# Fitting a nanobody to a Sphingomonas response regulator

The site on this Sphingomonas response regulator posed a mixed chemical problem. Its helices and loops put greasy and aromatic side chains beside a glutamine, an aspartate and a lysine, so a binder had to cover nonpolar surface without stranding polar groups. The binder was a 112-residue nanobody (VHH).

Target sequence, possibly one domain of the protein: MPHVLIIEDMFLFRQYLSDIATLAGAGSVALASTQDDAVASARGKAPDLILSDLKLSQGSGLAAIDAILADHGEIPVIIITGYPERCDRYVEQGRMLTKPVSPDVLLHTIRAAFASRNAAAPTMGTLGGIFGVQPVGGVQHANG

Starting nanobody: EVQLVESGGGLVQAGGSLRLSCVASGIDLDGDLLAWYRQPPGNERDWVATIIYSYTRYADSVKGRFTVSRDNAKNTLYLQMNSLEPEDTATYYCWDYFDDIWGQGTLVTVSS

The two are predicted to dock like this:
Amino acid sequence: MPHVLIIEDMFLFRQYLSDIATLAGAGSVALASTQDDAVASARGKAPDLILSDLKLSQGSGLAAIDAILADHGEIPVIIITGYPERCDRYVEQGRMLTKPVSPDVLLHTIRAAFASRNAAAPTMGTLGGIFGVQPVGGVQHANG
Amino acid sequence: EVQLVESGGGLVQAGGSLRLSCVASGIDLDGDLLAWYRQPPGNERDWVATIIYSYTRYADSVKGRFTVSRDNAKNTLYLQMNSLEPEDTATYYCWDYFDDIWGQGTLVTVSS
Repeated sequence: MPHVLIIEDMFLFRQYLSDIATLAGAGSVALASTQDDAVASARGKAPDLILSDLKLSQGSGLAAIDAILADHGEIPVIIITGYPERCDRYVEQGRMLTKPVSPDVLLHTIRAAFASRNAAAPTMGTLGGIFGVQPVGGVQHANG
Repeated sequence: EVQLVESGGGLVQAGGSLRLSCVASGIDLDGDLLAWYRQPPGNERDWVATIIYSYTRYADSVKGRFTVSRDNAKNTLYLQMNSLEPEDTATYYCWDYFDDIWGQGTLVTVSS
């Protein structure tokens, strides 16, 4: 069951993300409202997926993600922002959702990220066909 | 000008019902995260309910008694309050997450 780290400083939006991640099939959810808390949480338990805002009242979501990826290697990242032009680095490698984001779009995007991680499992001799192209090819469904 | 205006507060006996309205002007509430908060006399503002699209969430103290909803055509957020208790006495505020604005509040007094 995937462990999801949510990096979001706004309590109500953080709760919304947590509920949808659980509905999407997360086995556990960690919540962090600051850069330092996010990094500490990931050191305690490595996330299988990161949902993050770009800007936090104390620190930066991007800085938190960079630190976590440096420690743990590649982890799928979904960025949820009101300012999509300010972060191009995850457009190609992950998913970016523009606020406001509906439950259906959020649920689909999280489930797609979970499926992408499962496709990277140790069936490497057979991955060249079907599984390698589906999770990120055509992120046209994201609103924004 | 951008503003939120709450109405519908008043004096009600315990066990009664009220419906609060929050009318937005200068902004479109569709798709926004909206919330009701309340501030009991002499206390801090407490979260009551959240709505974004079809998703709703409630504080434990009001679950089953309060219902948040909205009418996008009227650009209005509602809070239906049933089975009111004296502890529900407070000034009720609506809050718009995206624009980070508050209404001026509407007072609800629940008498025993």

All structures and outcomes here came from a structural model and remain unverified predictions. Numbering runs sequentially along each chain, without an antibody scheme. Every replacement was in the nanobody, and each mutant was built from and compared with the baseline, the best design up to that point.

## L33M and I52Y

With L33M in CDR1 and I52Y in CDR2, the design ranked far higher. M33 kept the leucine's contacts with target L12 and F13 and added Y16. Where I52 had met only target Y16, Y52 also reached F13, P100 and V101, and hydrogen-bonded to the V101 backbone. Framework W47 picked up target Q15.

The tyrosine seemed well suited to bridging helix and loop, with a ring for nonpolar surface and a hydroxyl for a backbone partner, although neither replacement was tried alone. Both entered the baseline.

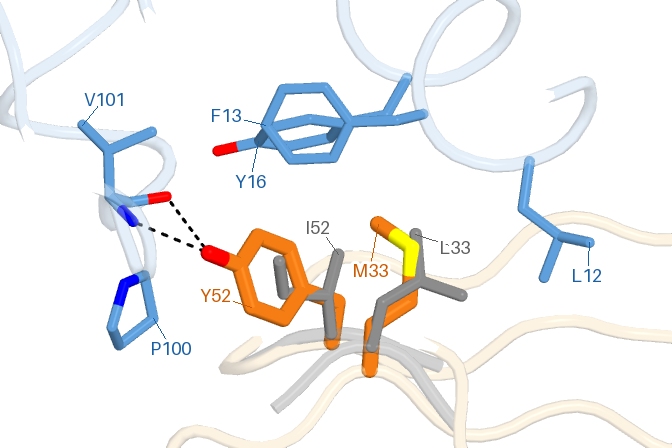
L33M and I52Y near target L12, F13, Y16, P100 and V101, with old side chains gray, new ones orange and target residues blue. The close-ups each come from a single predicted structure, whose polar contacts are dashed; the text follows the consensus of the predictions, so the two can differ.

## T50M

The CDR2 replacement T50M ranked lower. Threonine had only grazed target L12 and Q15. Methionine settled against L12, but binder W47 lost target Q15 and binder Y53 lost V101, suggesting that the longer side chain disturbed the surrounding fit.

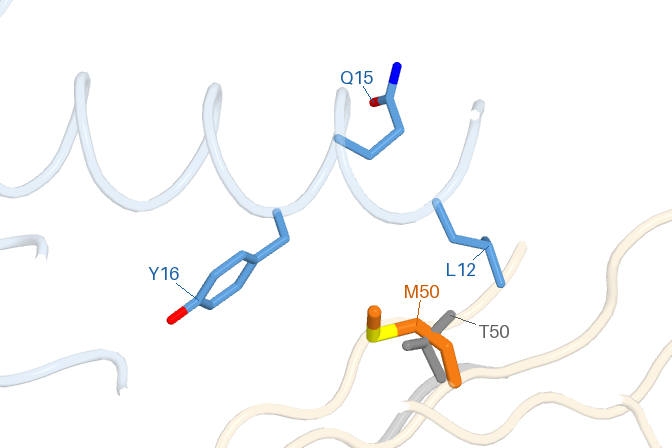
T50M with target L12, Q15 and Y16.

## F98V

F98V, in CDR3, left the ranking about level. The ring had rested on target K99 and P100, whereas valine found no lasting partner. Binder Y53 gained target P100, while binder Y97 lost F13. The phenylalanine appeared dispensable, but the baseline stayed as it was.

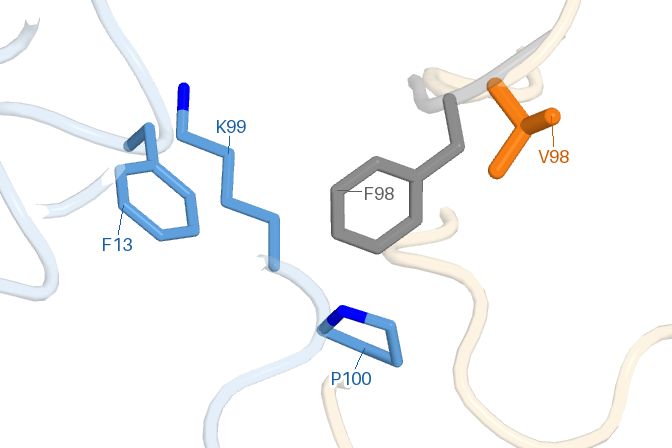
F98V with target F13, K99 and P100.

## Y55F and F98L

The modelled interface deteriorated sharply with Y55F in CDR2 and F98L. Without a hydroxyl, F55 lost the hydrogen bond to target D19 and lay against Y16, I20 and P103. L98 kept only target P100, and binder Y97 traded contact with F13 for K99. Since valine had been tolerated at 98, the missing hydrogen bond was the likelier cause.

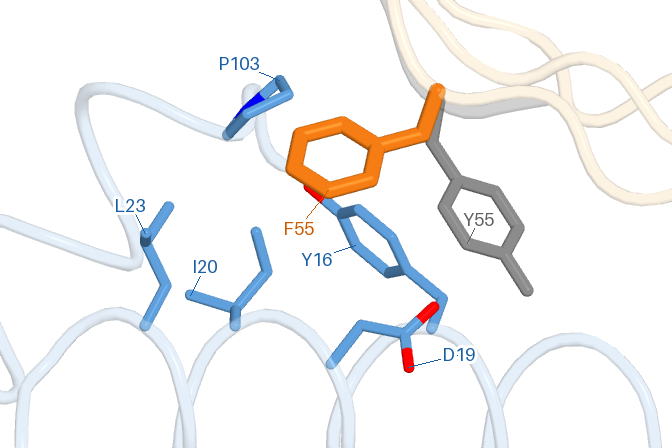
Y55F with target Y16, D19, I20, L23 and P103, the old binder superposed on the new pose.

## A35W and F98I

Combining A35W in CDR1 with F98I ranked far lower, and the model could not place the nanobody reliably. A35 had brushed target L12, and F98 had covered K99 and P100. Tryptophan may have been too bulky for the alanine's space, but its effect was not isolated.

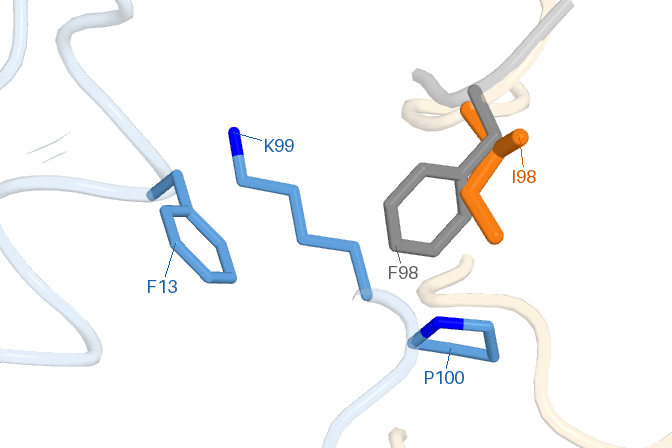
F98I with target F13, K99 and P100.

## A35G and Y55W

A35G with Y55W made little difference to the ranking. Glycine gave up the light touch on target L12. W55 retained target Y16 and the hydrogen bond to D19, and added Q15, which binder W47 and R57 both lost. Like tyrosine, tryptophan offers a ring with a hydrogen-bond donor, which probably explained the tolerance. Neither replacement was kept.

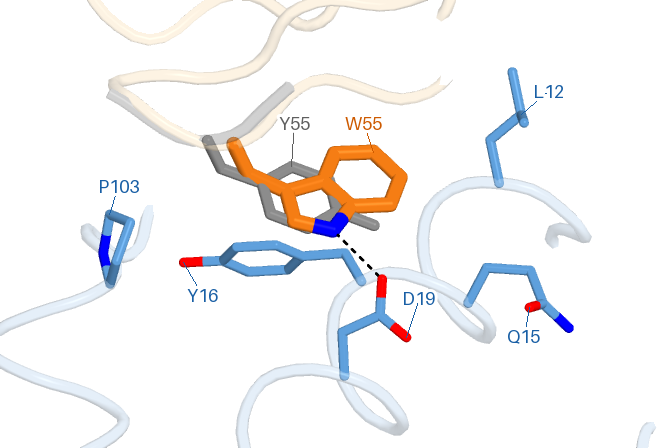
Y55W with target L12, Q15, Y16, D19 and P103.

## S54G

The design ranked lower after S54G in CDR2. The serine's marginal contact with target P103 disappeared, and neighbouring binder Y53 lost V101. Glycine's flexibility may have loosened the loop that positioned that ring.

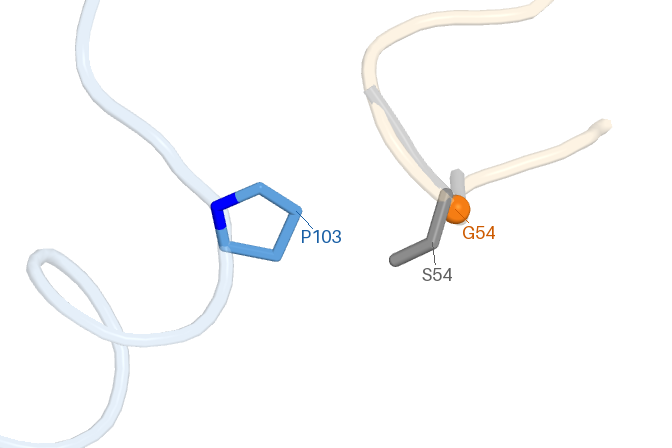
S54G with target P103.

## Y55N

Y55N ranked far lower and left the docking uncertain. Tyrosine had lain against target Y16 and D19 while hydrogen-bonding to the latter. Asparagine can also donate a hydrogen bond, but is shorter and has no ring, so polarity alone seemed insufficient here.

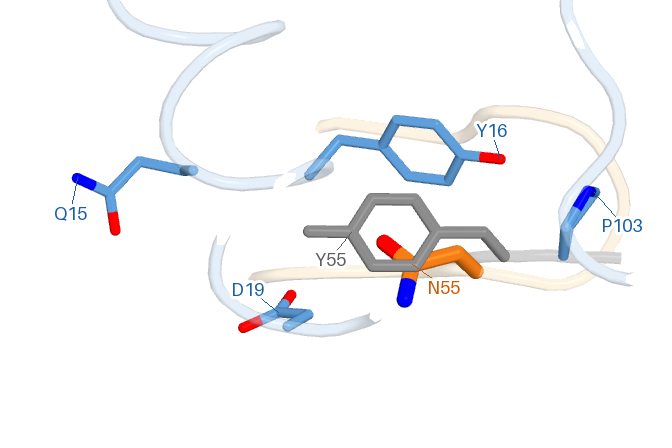
Y55N with target Q15, Y16, D19 and P103.

## S54V and R57K

The ranking held roughly steady with S54V and R57K, both in CDR2. V54 made no consistent contact, losing the serine's brush with target P103. K57 reproduced the arginine's contacts with target Q15 and D19, including the salt bridge, so either long cation appeared to serve. The baseline did not change.

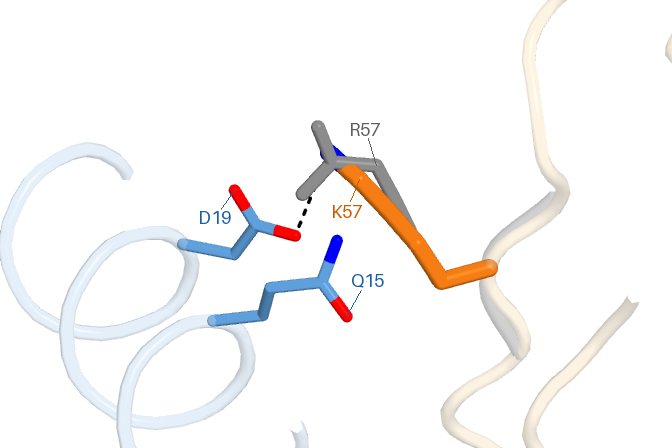
R57K with target Q15 and D19.

## Y53R and F98W

Y53R in CDR2, together with F98W, made the modelled interface deteriorate markedly. R53 kept target S102 and P103 but lost V101, and binder Y52 lost F13. W98 met target K99 and P100 just as phenylalanine had. A flexible, charged chain may have covered this largely nonpolar loop less well than a flat ring, though W98 could have contributed.

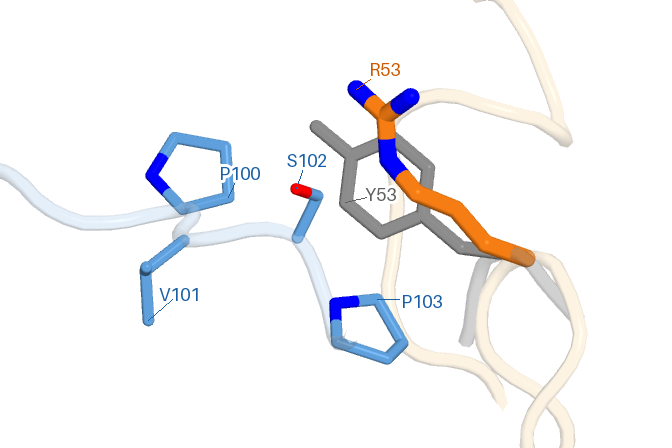
Y53R with target P100, V101, S102 and P103.

## D100R

The modelled interface improved with D100R in CDR3. Aspartate had had no regular target partner, while arginine reached target M10, although binder W95 lost L12. No new salt bridge appeared, so the benefit may have come from laying a long side chain against the methionine. R100 joined the baseline.

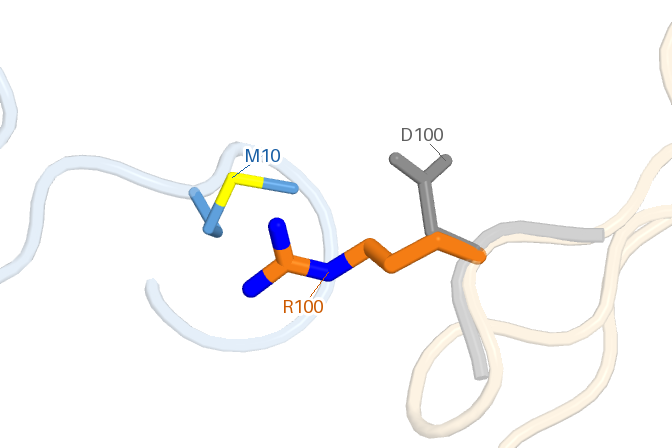
D100R with target M10.

## Y55K and Y97F

A mutant carrying Y55K and the CDR3 replacement Y97F ranked far lower, with no dependable binding geometry. Y55 had hydrogen-bonded to target D19. Y97 had contacted target M10 and F13 and hydrogen-bonded to K99. The pair removed one ring and both hydroxyls, and the possibility of lysine pairing with D19 did not compensate.

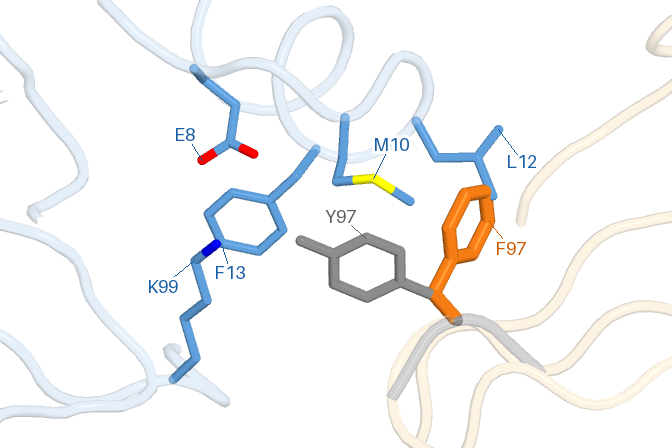
Y97F with target E8, M10, L12, F13 and K99, the mutant superposed on the earlier design's pose.

## Y52T and Y55S

Y52T plus Y55S also ranked far lower, and the model found no convincing placement. The two tyrosines had flanked target Y16 and hydrogen-bonded to the V101 backbone and D19, respectively. Threonine and serine still carried hydroxyls, but presumably lacked the reach and surface to do the same work.

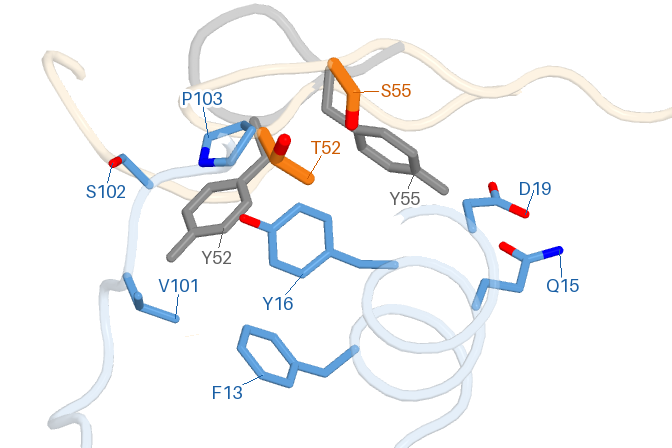
Y52T and Y55S with target F13, Q15, Y16, D19, V101, S102 and P103, the mutant superposed on the earlier design's pose.

## S54R and R57H

With S54R and R57H, the ranking fell steeply and the pose became unreliable. Histidine, shorter and mostly neutral, was an unlikely substitute in the salt bridge to target D19. Arginine at 54 also added bulk and charge where serine had just skimmed target P103, so either replacement could have been responsible.

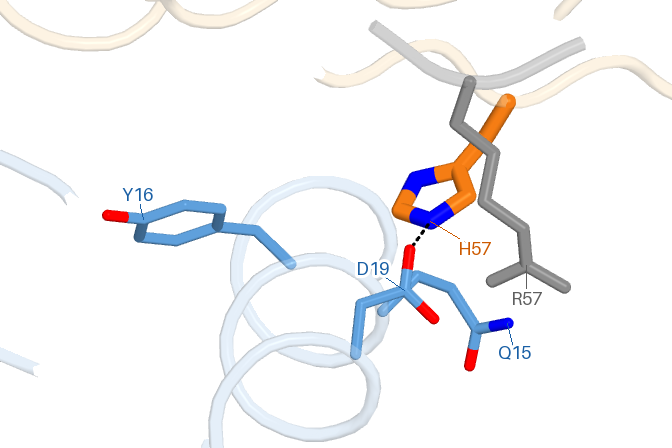
R57H with target Q15, Y16 and D19.

## T50Y and F98M

T50Y paired with F98M ranked far lower. Y50 pressed against target L12 and Y16, well beyond the threonine's light contacts, while M98 only grazed K99 and P100. Binder Y37 and W95 gained target L12, and W95 also gained M10, but binder A35 lost L12 and W47 lost Q15. As with T50M, bulk at 50 may have shifted the fit despite adding contacts.

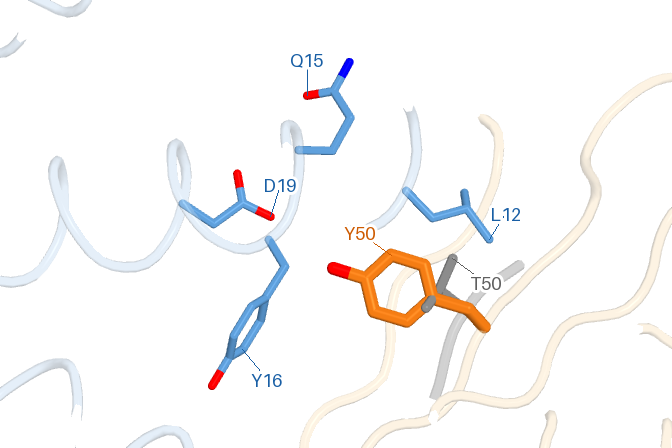
T50Y with target L12, Q15, Y16 and D19.

## S54A and R57N

The modelled interface deteriorated with S54A and R57N. A54 lost the faint contact with target P103. N57 hydrogen-bonded to target D19, but gave up the salt bridge and the contact with Q15. Beside the tolerated lysine, this suggested that length and positive charge mattered at 57, though alanine's share was unknown.

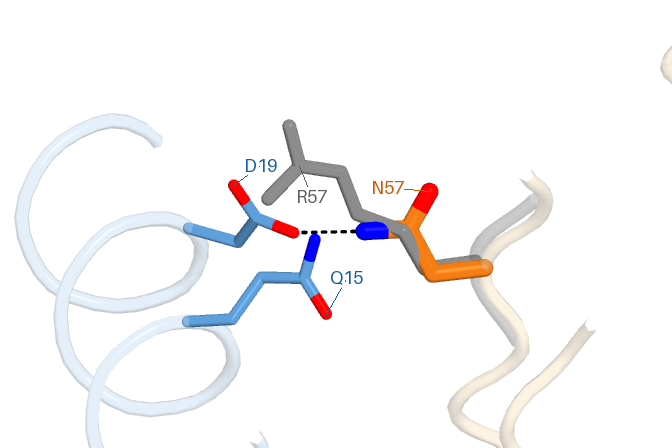
R57N with target Q15 and D19.

## T50H and Y53Q

Introducing T50H and Y53Q left the design ranked far lower. H50 made fuller contact with target L12 than threonine had and hydrogen-bonded to its backbone. Q53, like R53 earlier, held target S102 and P103 but lost V101. Binder Y52 again lost target F13, this time gaining P103. The new hydrogen bond apparently could not offset crowding at 50, the missing ring at 53, or both.

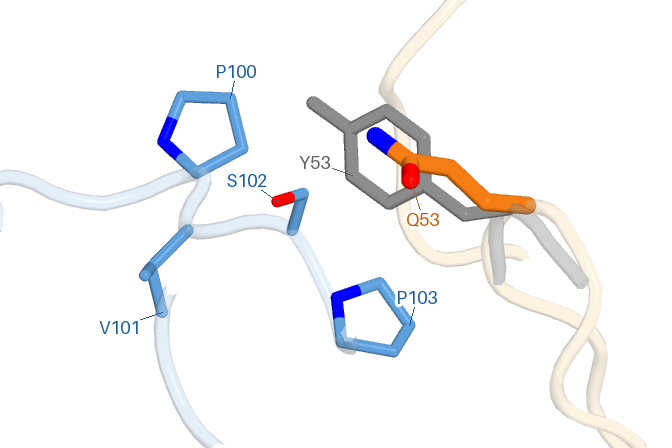
Y53Q with target P100, V101, S102 and P103.

## Y97E and F98P

Y97E and F98P together ranked higher. Y97 had touched target M10 and F13 and hydrogen-bonded to K99. E97 instead lay against M10 and L12 and hydrogen-bonded to the backbone of L12 and F13. A carboxylate suits the free backbone NH groups at the start of a helix, which plausibly explained how an acid fitted among greasy residues.

P98 gave up the phenylalanine's contacts with target K99 and P100, but may have stiffened CDR3. Binder Y53 gained target P100 and W95 regained L12, while W47 lost L12 and Q15. Binder R57 lay less closely against target D19 but kept the salt bridge. Both replacements were retained, with their separate contributions unresolved.

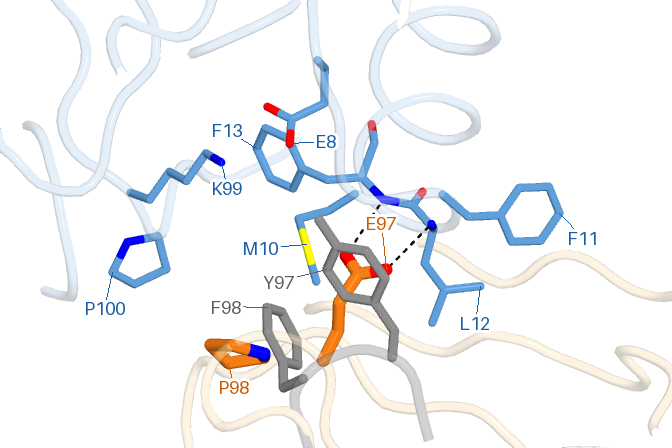
Y97E and F98P with target E8, M10, F11, L12, F13, K99 and P100.

## The final design

The best design carried L33M, I52Y, Y97E, F98P and D100R. It ranked far higher than the starting nanobody, and its interface was predicted with confidence.

Final sequence: EVQLVESGGGLVQAGGSLRLSCVASGIDLDGDMLAWYRQPPGNERDWVATIYYSYTRYADSVKGRFTVSRDNAKNTLYLQMNSLEPEDTATYYCWDEPDRIWGQGTLVTVSS

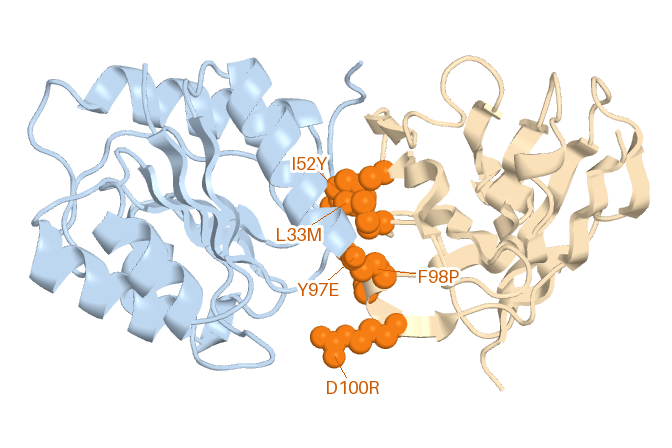
The whole final complex, with the target pale blue, the binder pale orange and side chains that differ from the start as orange spheres.

## What this target wants from a binder

The predictions favored three aromatics in CDR2: Y52 spanning target F13, Y16 and the V101 backbone, Y53 covering the target loop from P100 to P103, and a ring with a hydrogen-bond donor at 55, tyrosine or tryptophan, facing target Y16 and D19. Beside these, they favored arginine or lysine at 57 for the salt bridge to D19.

Around target M10, L12 and F13, the preferred combination was nonpolar cover from binder M33 and W95, E97 against the helix backbone, and R100 alongside M10. Position 98 did not need to touch the target.

The predictions argued against larger side chains at 50, glycine at 54 and asparagine at 55. On weaker evidence from paired replacements, they also disfavored tryptophan at 35, a small side chain at 52, losing the ring at 53, losing the ring or donor at 55, and losing the charge at 57.